Reading a minibinder's interface with a cyclic nucleotide-binding domain protein

The starting design is a 66-residue helical minibinder that lays its first two helices across a helical face of its target, a cyclic nucleotide-binding domain-containing protein from Piscirickettsiaceae.

Target: MSLQAHAQIIQQSVLGQDLTEQDAQLLATITRHQKLEAGEFLYQEGQQDNNLYVIVSGKVAVGKEECGRWVDIATLKEGAVAGEMSFVDGNPHTLTLKAIKPTEVLILNREDFEKLVEQSPMTCYHIMRAIIRNGHRLQKEMNMRFLEMSRFIQNQYTL

Starting design: DKERYREAFRKLRKELQKLRPFYGDAAVKEFEKIFDKAEEYLENGKGDFEFDFDKDLGDDFPKRRR

This is the structural model for those sequences.
Amino acid sequence: MSLQAHAQIIQQSVLGQDLTEQDAQLLATITRHQKLEAGEFLYQEGQQDNNLYVIVSGKVAVGKEECGRWVDIATLKEGAVAGEMSFVDGNPHTLTLKAIKPTEVLILNREDFEKLVEQSPMTCYHIMRAIIRNGHRLQKEMNMRFLEMSRFIQNQYTL
Amino acid sequence: DKERYREAFRKLRKELQKLRPFYGDAAVKEFEKIFDKAEEYLENGKGDFEFDFDKDLGDDFPKRRR
């Protein structure tokens, strides 16, 4: 896959709202492409890789294994971003990501990204702005799910 | 100019702080370290790209005054 193709995928992802074409081109030079078969793990809870992932194609289940049971939390599709927390803070991933079908991803490593700060502090500003924008979206989604669960519990109680 | 860069980073740090309950203190500190370094390079005139302040974080940022 060409650098131009990687740049277009980055531009079309949830990150692209904050990126110039020049930003996407620069980020493409430090990203790598990976293919996964159905059932393969993108990463598992506890894994420490400092990577940010962009879903190019396919479908990824987000979940945890609790007491031998898979607990499904969400599904990620083309354009989605995963691993942003570990990418930023270096802590192990707290969830497991498993390909549901053949899936392709782009991978951005934190150490490679840090080399860009001196070269292009503007690109770093834009990508961090993109990550924070996505963080607000995720927080809103989690808050809405929490409220839905709370209302369900309350309704059960009133009967 | 420098005031525009400072304003942009101030706004972004403010939005980051709103995410502290979601991200945790450690992650927020790492974001701030990245911002500190990037802002330092911009203040010193480093970098090849014109800084673009036209894009806001959705409805959470005020628009630039003009």
């Amino acid at each position: 896959m060409s650098l131009q193709a990687h740049a277009q995928i980055i531009q079309q992802s949830v990150l692209g709202q904050d990126l110039t074409e020049q930003d996407a081109q620069l980020l493409a030079t430090i990203t790598r492409h990976q293919k996964l078969e159905a059932g393969e793990f993108l990463y598992q809870e506890g894994q420490q890789d400092n990577n940010l992932y962009v879903i190019v194609s396919g479908k990824v289940a987000v979940g945890k294994e609790e007491c031998g049971r898979w607990v499904d939390i969400a599904t990620l599709k083309e354009g989605a971003v995963a691993g942003e927390m570990s990418f930023v803070d270096g802590n192990p991933h707290t969830l497991t990501l498993k390909a549901i079908k053949p899936t392709e991803v782009l991978i951005l490593n934190r150490e490679d990204f840090e080399k860009l700060v001196e070269q292009s502090p503007m690109t770093c500003y834009h990508i961090m702005r993109a990550i924070i924008r996505n963080g607000h979206r995720l927080q809103k989604e989690m808050n809405m799910r929490f409220l839905e669960m709370s209302r369900f519990i309350q309704n059960q109680y009133t009967l | 100019d420098k005031e525009r860069y400072r304003e942009a980073f101030r706004k972004l740090r403010k939005e980051l702080q709103k995410l502290r309950p979601f991200y945790g203190d450690a992650a927020v500190k790492e974001f701030e370290k990245i911002f500190d370094k990037a802002e330092e390079y911009l203040e010193n005139g480093k970098g090849d790209f014109e800084f673009d302040f036209d894009k806001d974080l959705g409805d959470d940022f005020p628009k630039r005054r003009r």

Helix 1 runs along the target from Tyr125 to Met142, while helix 2 reaches from Val88 and Asp89 to Pro121. All structures and outcomes here are computed predictions, with no binding measured. Every replacement is in the binder, and residues numbered above 66 belong to the target. Each variant is built on and compared with the reference, the best design so far.

1. Binder Ala8 and Phe9 rest against target Tyr125, while Ala26 has no steady contact. Do A8E, F9M and A26S undermine what the reference does well? Yes, predicted binding falls sharply. Glu8 gains a salt bridge to Arg129, Met9 still meets Tyr125, and Ser26 hydrogen bonds to Asp89. But the binder shifts, losing contacts with Ile132 and His136, which may outweigh the new polar links.

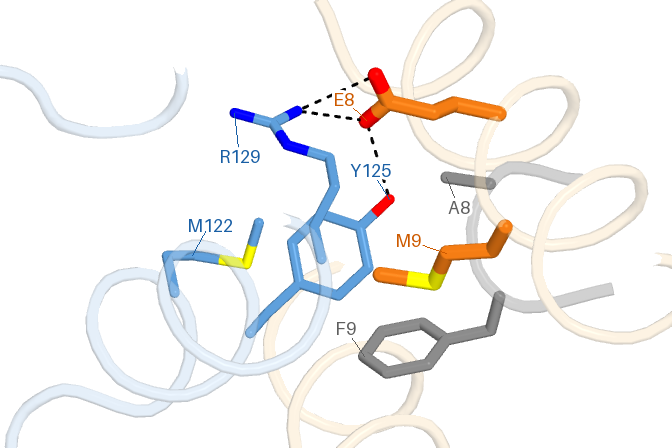
A8E and F9M near target Met122, Tyr125 and Arg129, with old side chains gray, new ones orange and target residues blue. These views use one predicted model apiece and draw its polar contacts as dashes; the discussion ignores those that don't recur across predictions.

2. Phe22 covers target Leu138, Gln139 and Met142. Tyr23 meets Met85 and Gly135 and hydrogen bonds to the Ile131 backbone, while Glu50 has no steady partner. What happens to binding with F22L, Y23I and E50D? It likely goes down. Leu22 only grazes Gln139, Ile23 keeps just Met85, Asp50 brushes Arg129, and the binder shifts. The smaller side chains probably cannot span what the rings covered.

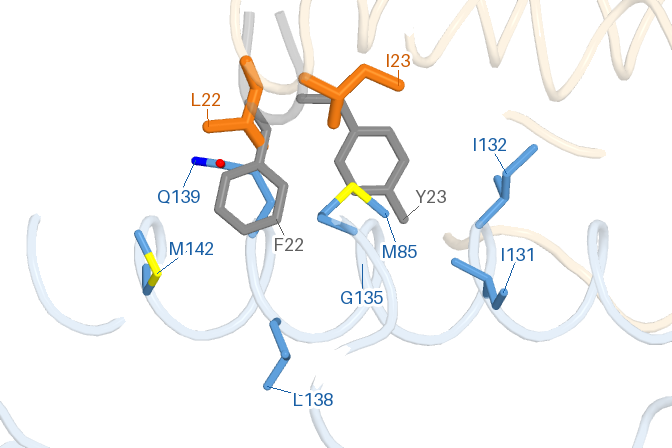
Y23I and F22L near target Met85, Ile131, Gly135, Leu138 and Met142.

3. Phe9 touches target Tyr125, Lys18 touches His136, and Leu19 nestles among Ile132, Gly135, His136 and Gln139. If we swap in F9V, K18R and L19E, does the binder hold on any differently? Yes, its predicted hold is much weaker, and it cannot be placed reliably. Burying a carboxylate in Leu19's largely nonpolar seat is a plausible cost.

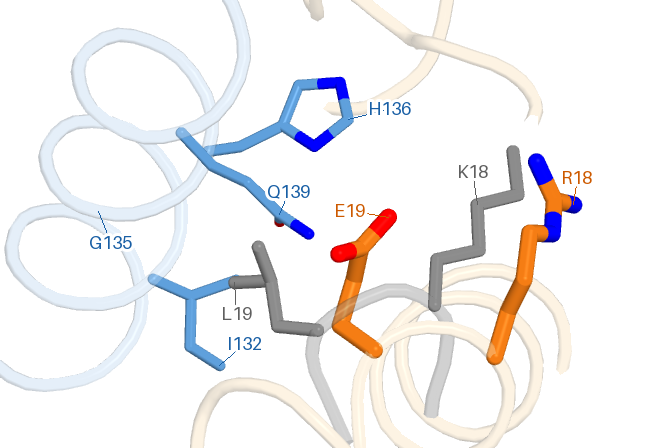
L19E and K18R near target Ile132, Gly135, His136 and Gln139.

4. Ala27 touches target Asp89, Phe31 contacts Val88, Met128, Ile131 and Ile132, and Tyr41 lies against Val117, Glu118 and Pro121. Do A27H, F31A and Y41R undermine the reference? No, they are predicted to build on it. His27 reaches Met85 and Val88 and hydrogen bonds to Asp89. Arg41 keeps tyrosine's partners, adding a salt bridge to Glu118 and a hydrogen bond to its backbone. These gains may offset Ala31's scant contact and Tyr23's lost hydrogen bond. This variant becomes the reference.

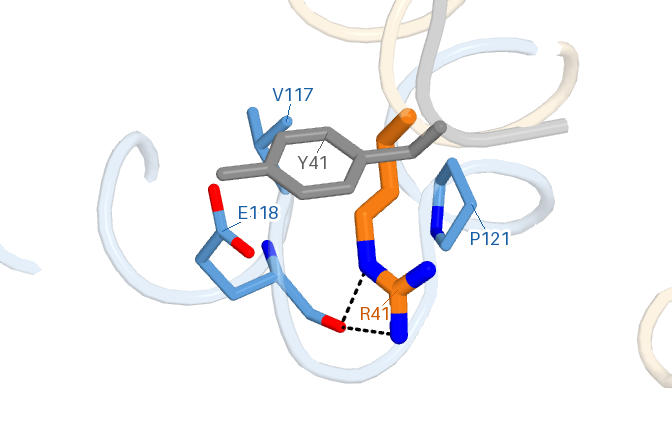
Y41R beside target Val117, Glu118 and Pro121.

5. Lys14 has no steady contact, Phe22 covers target Leu138, Gln139 and Met142, and Pro62 touches His136. What happens to binding with K14R, F22Y and P62F? It likely drops a long way. Arg14 finds no partner and Phe62 still meets His136, but Tyr22 retains only Gln139. Its hydroxyl may suit the greasy Leu138 and Met142 patch poorly.

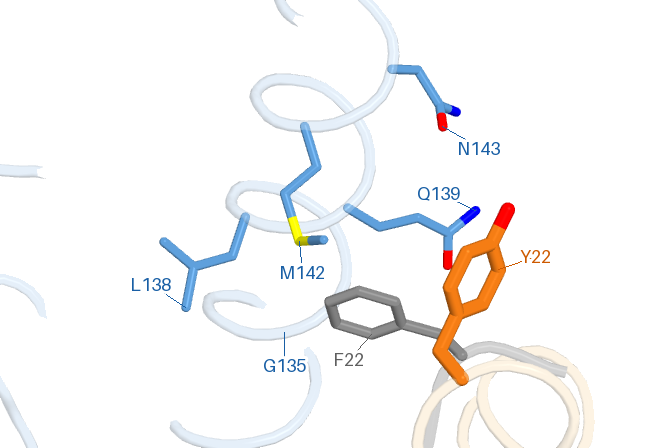
F22Y near target Leu138, Gln139 and Met142.

6. Leu12 contacts target Tyr125, Arg129 and Ile132, Lys18 touches His136, and Arg64 has no steady partner. With L12Q, K18L and R64G, does the binder hold on any differently? Not really; the prediction is about the same, and the reference stays. Gln12 gives up Ile132, Leu18 skims His136, and Gly64 remains unengaged. New Tyr125 contacts from binder Phe35 and Asp56 may compensate.

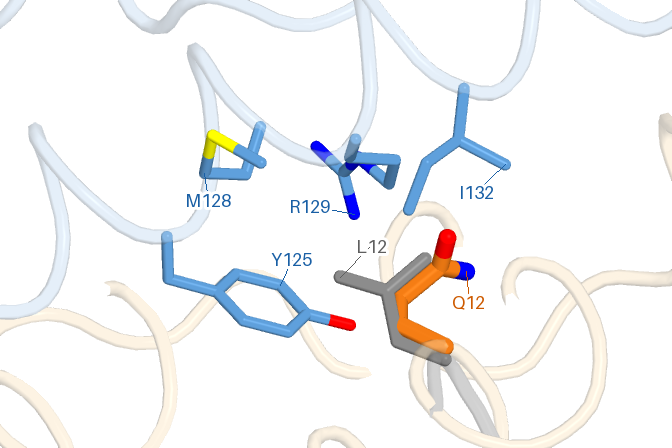
L12Q among target Tyr125, Met128, Arg129 and Ile132.

7. Glu15 hydrogen bonds to target His136, Asp56 forms a salt bridge with Arg129, and Phe61 lies against Arg129, Ile132 and Arg133. Do E15I, D56N and F61G undermine the reference? Yes, severely in the prediction, which yields no dependable arrangement. A polar side chain, a charge and an aromatic ring vanish together, and any of them could matter.

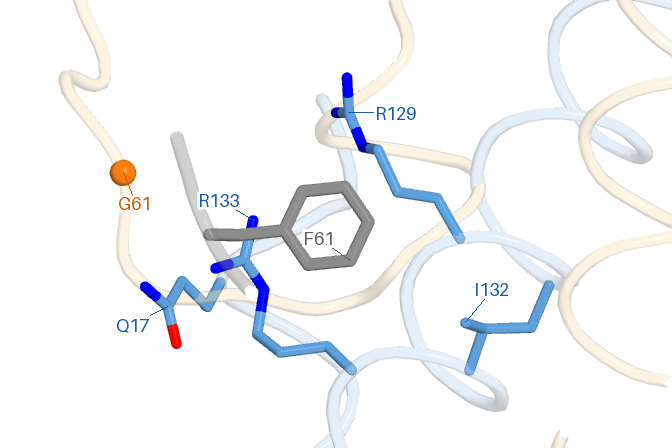
F61G, overlaid on the earlier design's pose, near target Arg129, Ile132 and Arg133.

8. Glu15 bonds to target His136, Leu16 touches Ile132, and His27 contacts Met85, Val88 and Asp89. What happens to binding with E15R, L16F and H27T? It likely falls steeply. Phe16 keeps Ile132, and Thr27 still hydrogen bonds to Asp89 but misses Met85. Arg15 loses the His136 hydrogen bonds and merely brushes Ile132, perhaps because a positive charge is unwelcome near the target's arginines.

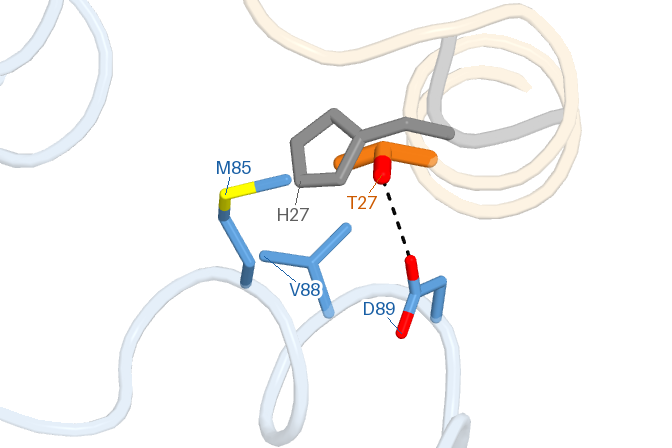
H27T beside target Met85, Val88 and Asp89.

9. Phe9 meets target Tyr125, Tyr23 meets Met85 and Gly135, and Asp56 pairs with Arg129. If we swap in F9L, Y23F and D56E, does the hold change? Yes, it is predicted to weaken greatly, leaving the binder's position uncertain. Each replacement looks conservative, and no reliable contacts remain to show which does the damage.

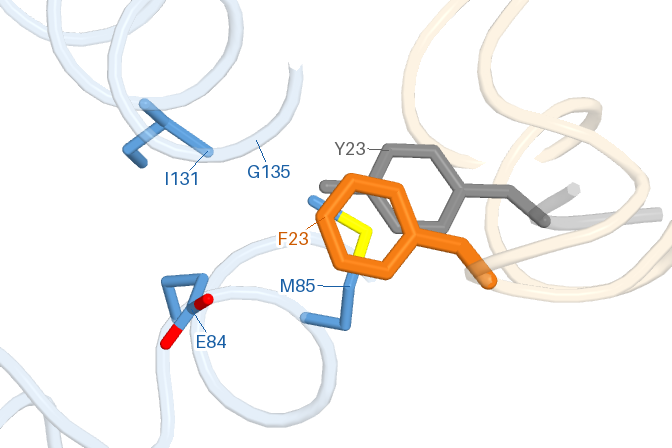
Y23F near target Glu84, Met85, Ile131 and Gly135.

10. Leu42 touches target Pro121, Phe53 touches Tyr125, and Asp59 has no steady contact. Do L42F, F53M and D59N undermine the reference? Yes, predicted binding is far poorer. Phe42 adds Met122, but neither Met53 nor Asn59 engages the target, and binder Leu19 loses Gln139. Losing the ring beside Tyr125 or crowding position 42 could contribute, though these modest changes hardly explain so large a fall.

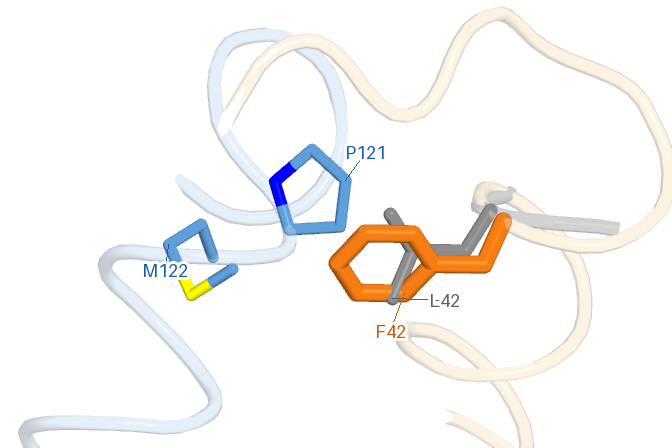
L42F beside target Pro121 and Met122.

11. Phe22 covers target Leu138, Gln139 and Met142, Ala31 grazes Val88 and Met128, and Arg65 has no steady partner. What happens to binding with F22L, A31P and R65L? It likely drops sharply, with no trustworthy placement. Proline lacks the backbone hydrogen that a helix needs and may kink helix 2, while leucine again removes the ring at 22.

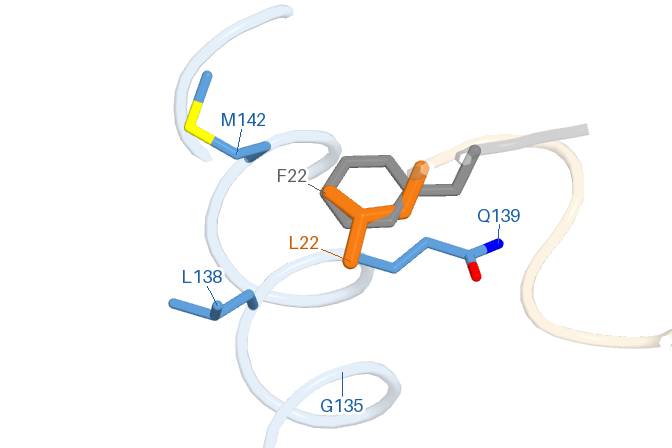
F22L, overlaid on the earlier design's pose, near target Leu138, Gln139 and Met142.

12. Tyr23 contacts target Met85 and Gly135, Phe35 contacts Met128 and Ile132, and Pro62 touches His136. With Y23W, F35L and P62F, does the binder hold on any differently? Yes, it is predicted to hold on better. Trp23 keeps tyrosine's partners and adds Ile131 and Ile132, while Leu35 retains only Met128 and Phe62 skims Tyr125 and Arg129. The broad indole plausibly fills this nonpolar hollow more fully, though its effect is not isolated. This variant becomes the reference.

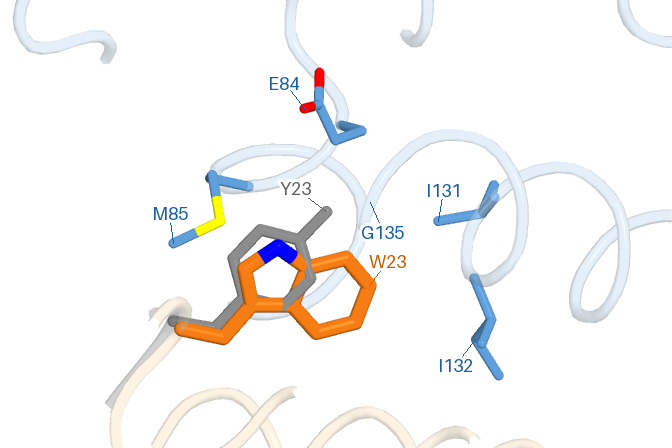
Y23W among target Met85, Ile131, Ile132 and Gly135.

13. Ala8 and Phe9 both touch target Tyr125, with Ala8's backbone hydrogen bonding to it, and Glu30 lies against Val88 and Asp89. Do A8I, F9Y and E30I undermine the reference? Yes, heavily, according to a prediction that cannot settle the binder in place. Extra bulk beside Tyr125 may prevent a close approach, and branched isoleucine favors helices less than alanine does.

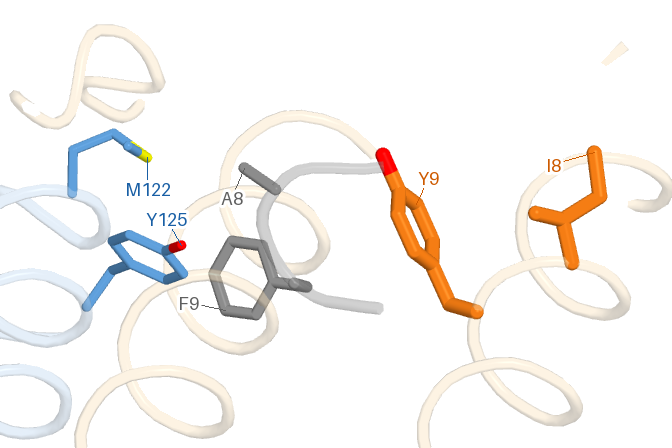
A8I and F9Y, overlaid on the earlier design's pose, near target Met122 and Tyr125.

14. Glu15's backbone bonds to target His136, Phe22 covers Leu138, Gln139 and Met142, and His27 hydrogen bonds to Asp89. What happens to binding with E15I, F22N and H27E? It likely plummets, and no reliable complex emerges. Glu27 would put a negative charge beside Asp89, and small, polar Asn22 would probably leave a nonpolar patch uncovered.

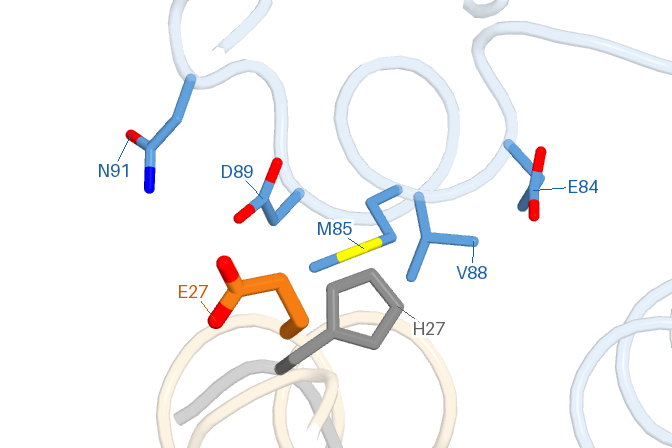
H27E near target Glu84, Met85, Val88 and Asp89.

15. Leu19 sits among target Ile132, Gly135, His136 and Gln139, Leu42 touches Pro121 and Met122, and Phe61 spans Arg129, Ile132, Arg133 and His136. If we swap in L19Q, L42F and F61S, does the hold change? Yes, the expected hold is far weaker. Phe42 keeps leucine's partners. Gln19 hydrogen bonds to His136 but loses Ile132 and Gln139, and Ser61 disengages. A hydrogen bond seems poor repayment for so much nonpolar contact.

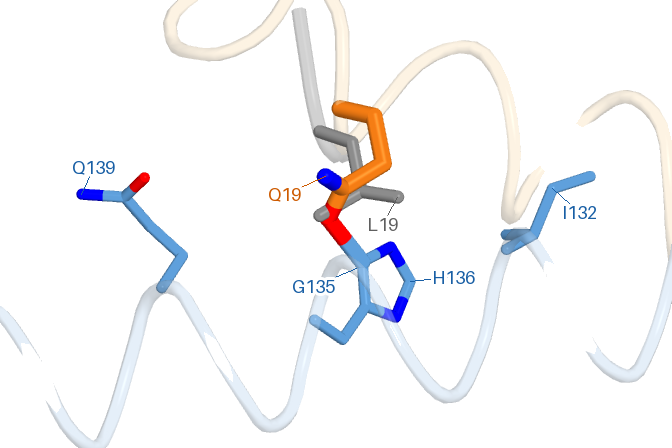
L19Q among target Ile132, Gly135, His136 and Gln139.

16. Phe9 touches target Tyr125, while Leu19 and Phe22 cover the stretch from Ile132 to Met142. Do F9V, L19W and F22L undermine the reference? Yes, predicted binding suffers greatly, and the binder has no dependable position. Tryptophan may be too large for Leu19's seat, while both phenylalanine sites lose their rings.

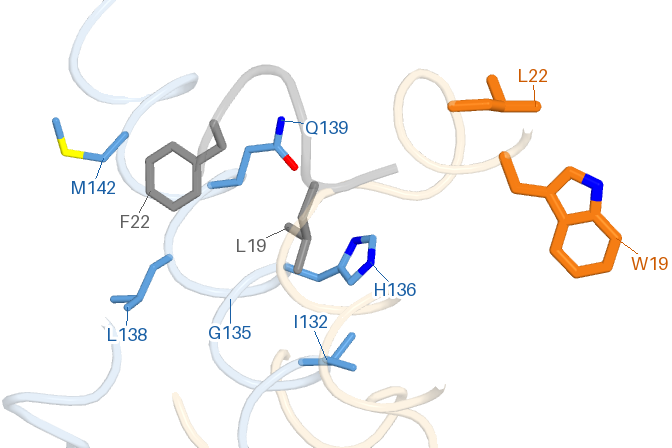
L19W and F22L, overlaid on the earlier design's pose, near target Ile132, His136, Leu138 and Met142.

17. Lys18 touches target His136, Glu30 meets Val88 and Asp89, and Phe61 spans Arg129, Ile132, Arg133 and His136. What happens to binding with K18Q, E30D and F61T? It likely goes down. Gln18 brushes His136 and Gln139, Asp30 keeps glutamate's partners, and Thr61 makes no steady contact. The missing ring is the likeliest cause, since an earlier variant tolerates losing Lys18.

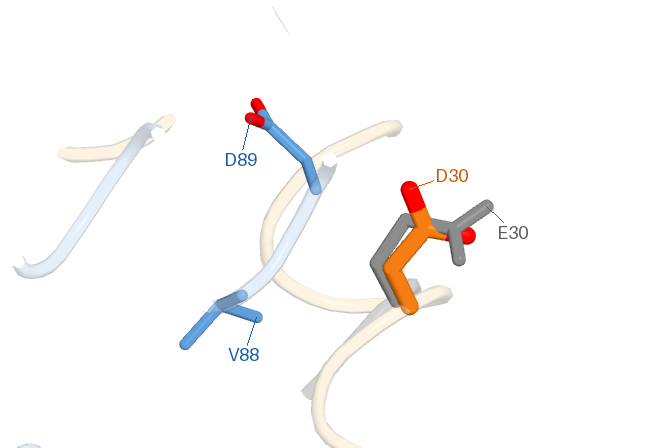
E30D beside target Val88 and Asp89.

18. Leu16 touches target Ile132, Arg41 forms a salt bridge with Glu118, and Phe51 touches Met122. With L16F, R41F and F51W, does the binder hold on any differently? Yes, it is predicted to lose much of its hold. Phe16 adds Met128 and Trp51 keeps Met122. Phe41 retains arginine's neighbors but cannot form its salt bridge or hydrogen bond, and binder Lys37 loses its bridge to Glu114. This acidic edge seems to prefer charge to aromatic bulk.

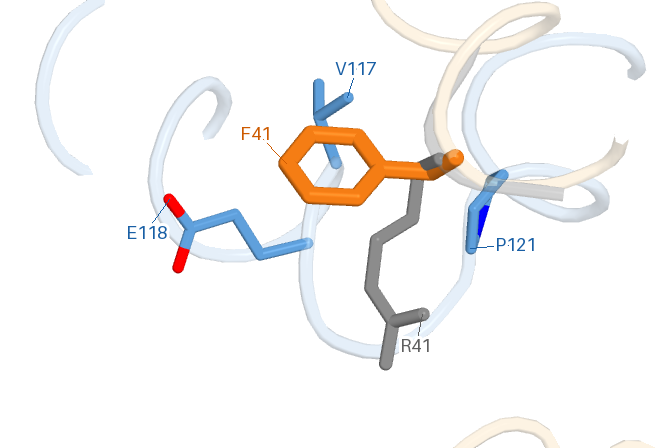
R41F beside target Val117, Glu118 and Pro121.

19. Trp23 contacts target Met85, Ile131, Ile132 and Gly135, His27 bonds to Asp89, and Arg41 pairs with Glu118. Do W23I, H27E and R41F undermine the reference? Yes, the predicted loss is large, with no credible placement. Reduced nonpolar coverage, repulsion from Asp89 and a missing salt bridge could all contribute.

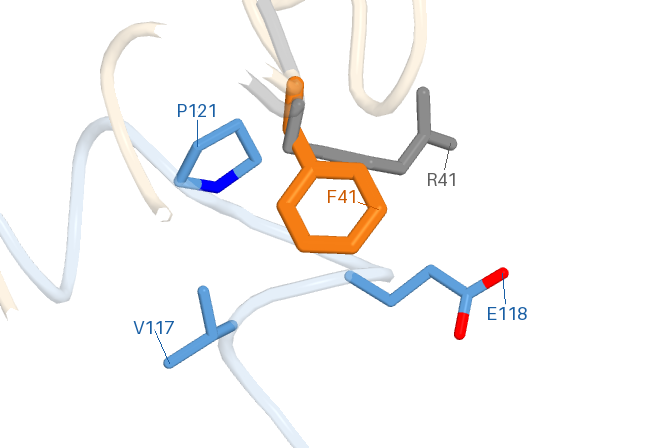
R41F near target Val117, Glu118 and Pro121.

The best design overall is variant 12, which carries A27H, F31A and Y41R along with Y23W, F35L and P62F. Its interface is modelled with confidence, and it is predicted to bind better than the start.

Final design: DKERYREAFRKLRKELQKLRPFWGDAHVKEAEKILDKAEERLENGKGDFEFDFDKDLGDDFFKRRR

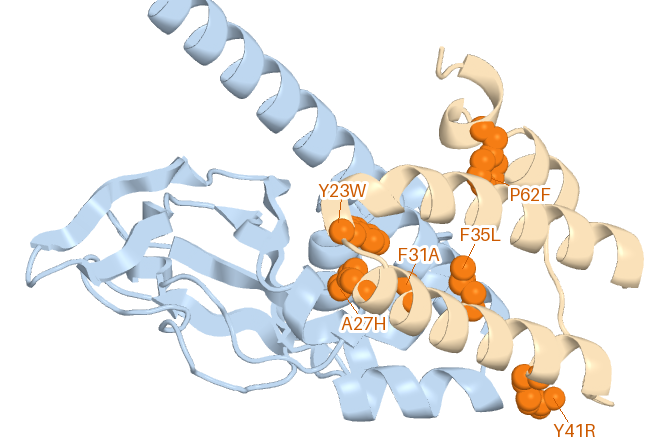
The final complex, with the target pale blue, the binder pale orange and side chains that differ from the start as orange spheres.

Because replacements arrive in groups, preferences at single positions are inferences. The predictions favor nonpolar coverage of the target helix around Ile132: leucine at binder position 19, phenylalanine at 22 against Leu138 and Met142, tryptophan at 23 beside Met85 and Ile131, and phenylalanine at 61 beside Arg129 and Arg133. They also favor keeping Ala8 and Phe9 against Tyr125, and Glu15 by His136. At the edges, they favor complementary polar groups, with binder His27 at target Asp89, Arg41 at Glu118 and Asp56 at Arg129.

Positions 12 and 18 appear to allow some change, and the rings at 31 and 35 can give way to smaller side chains in the combinations seen. The predictions disfavor polar or oversized residues at 19, small ones at 22, 23 or 61, an acid at 27, phenylalanine at 16, 41 or 42, and proline within helix 2.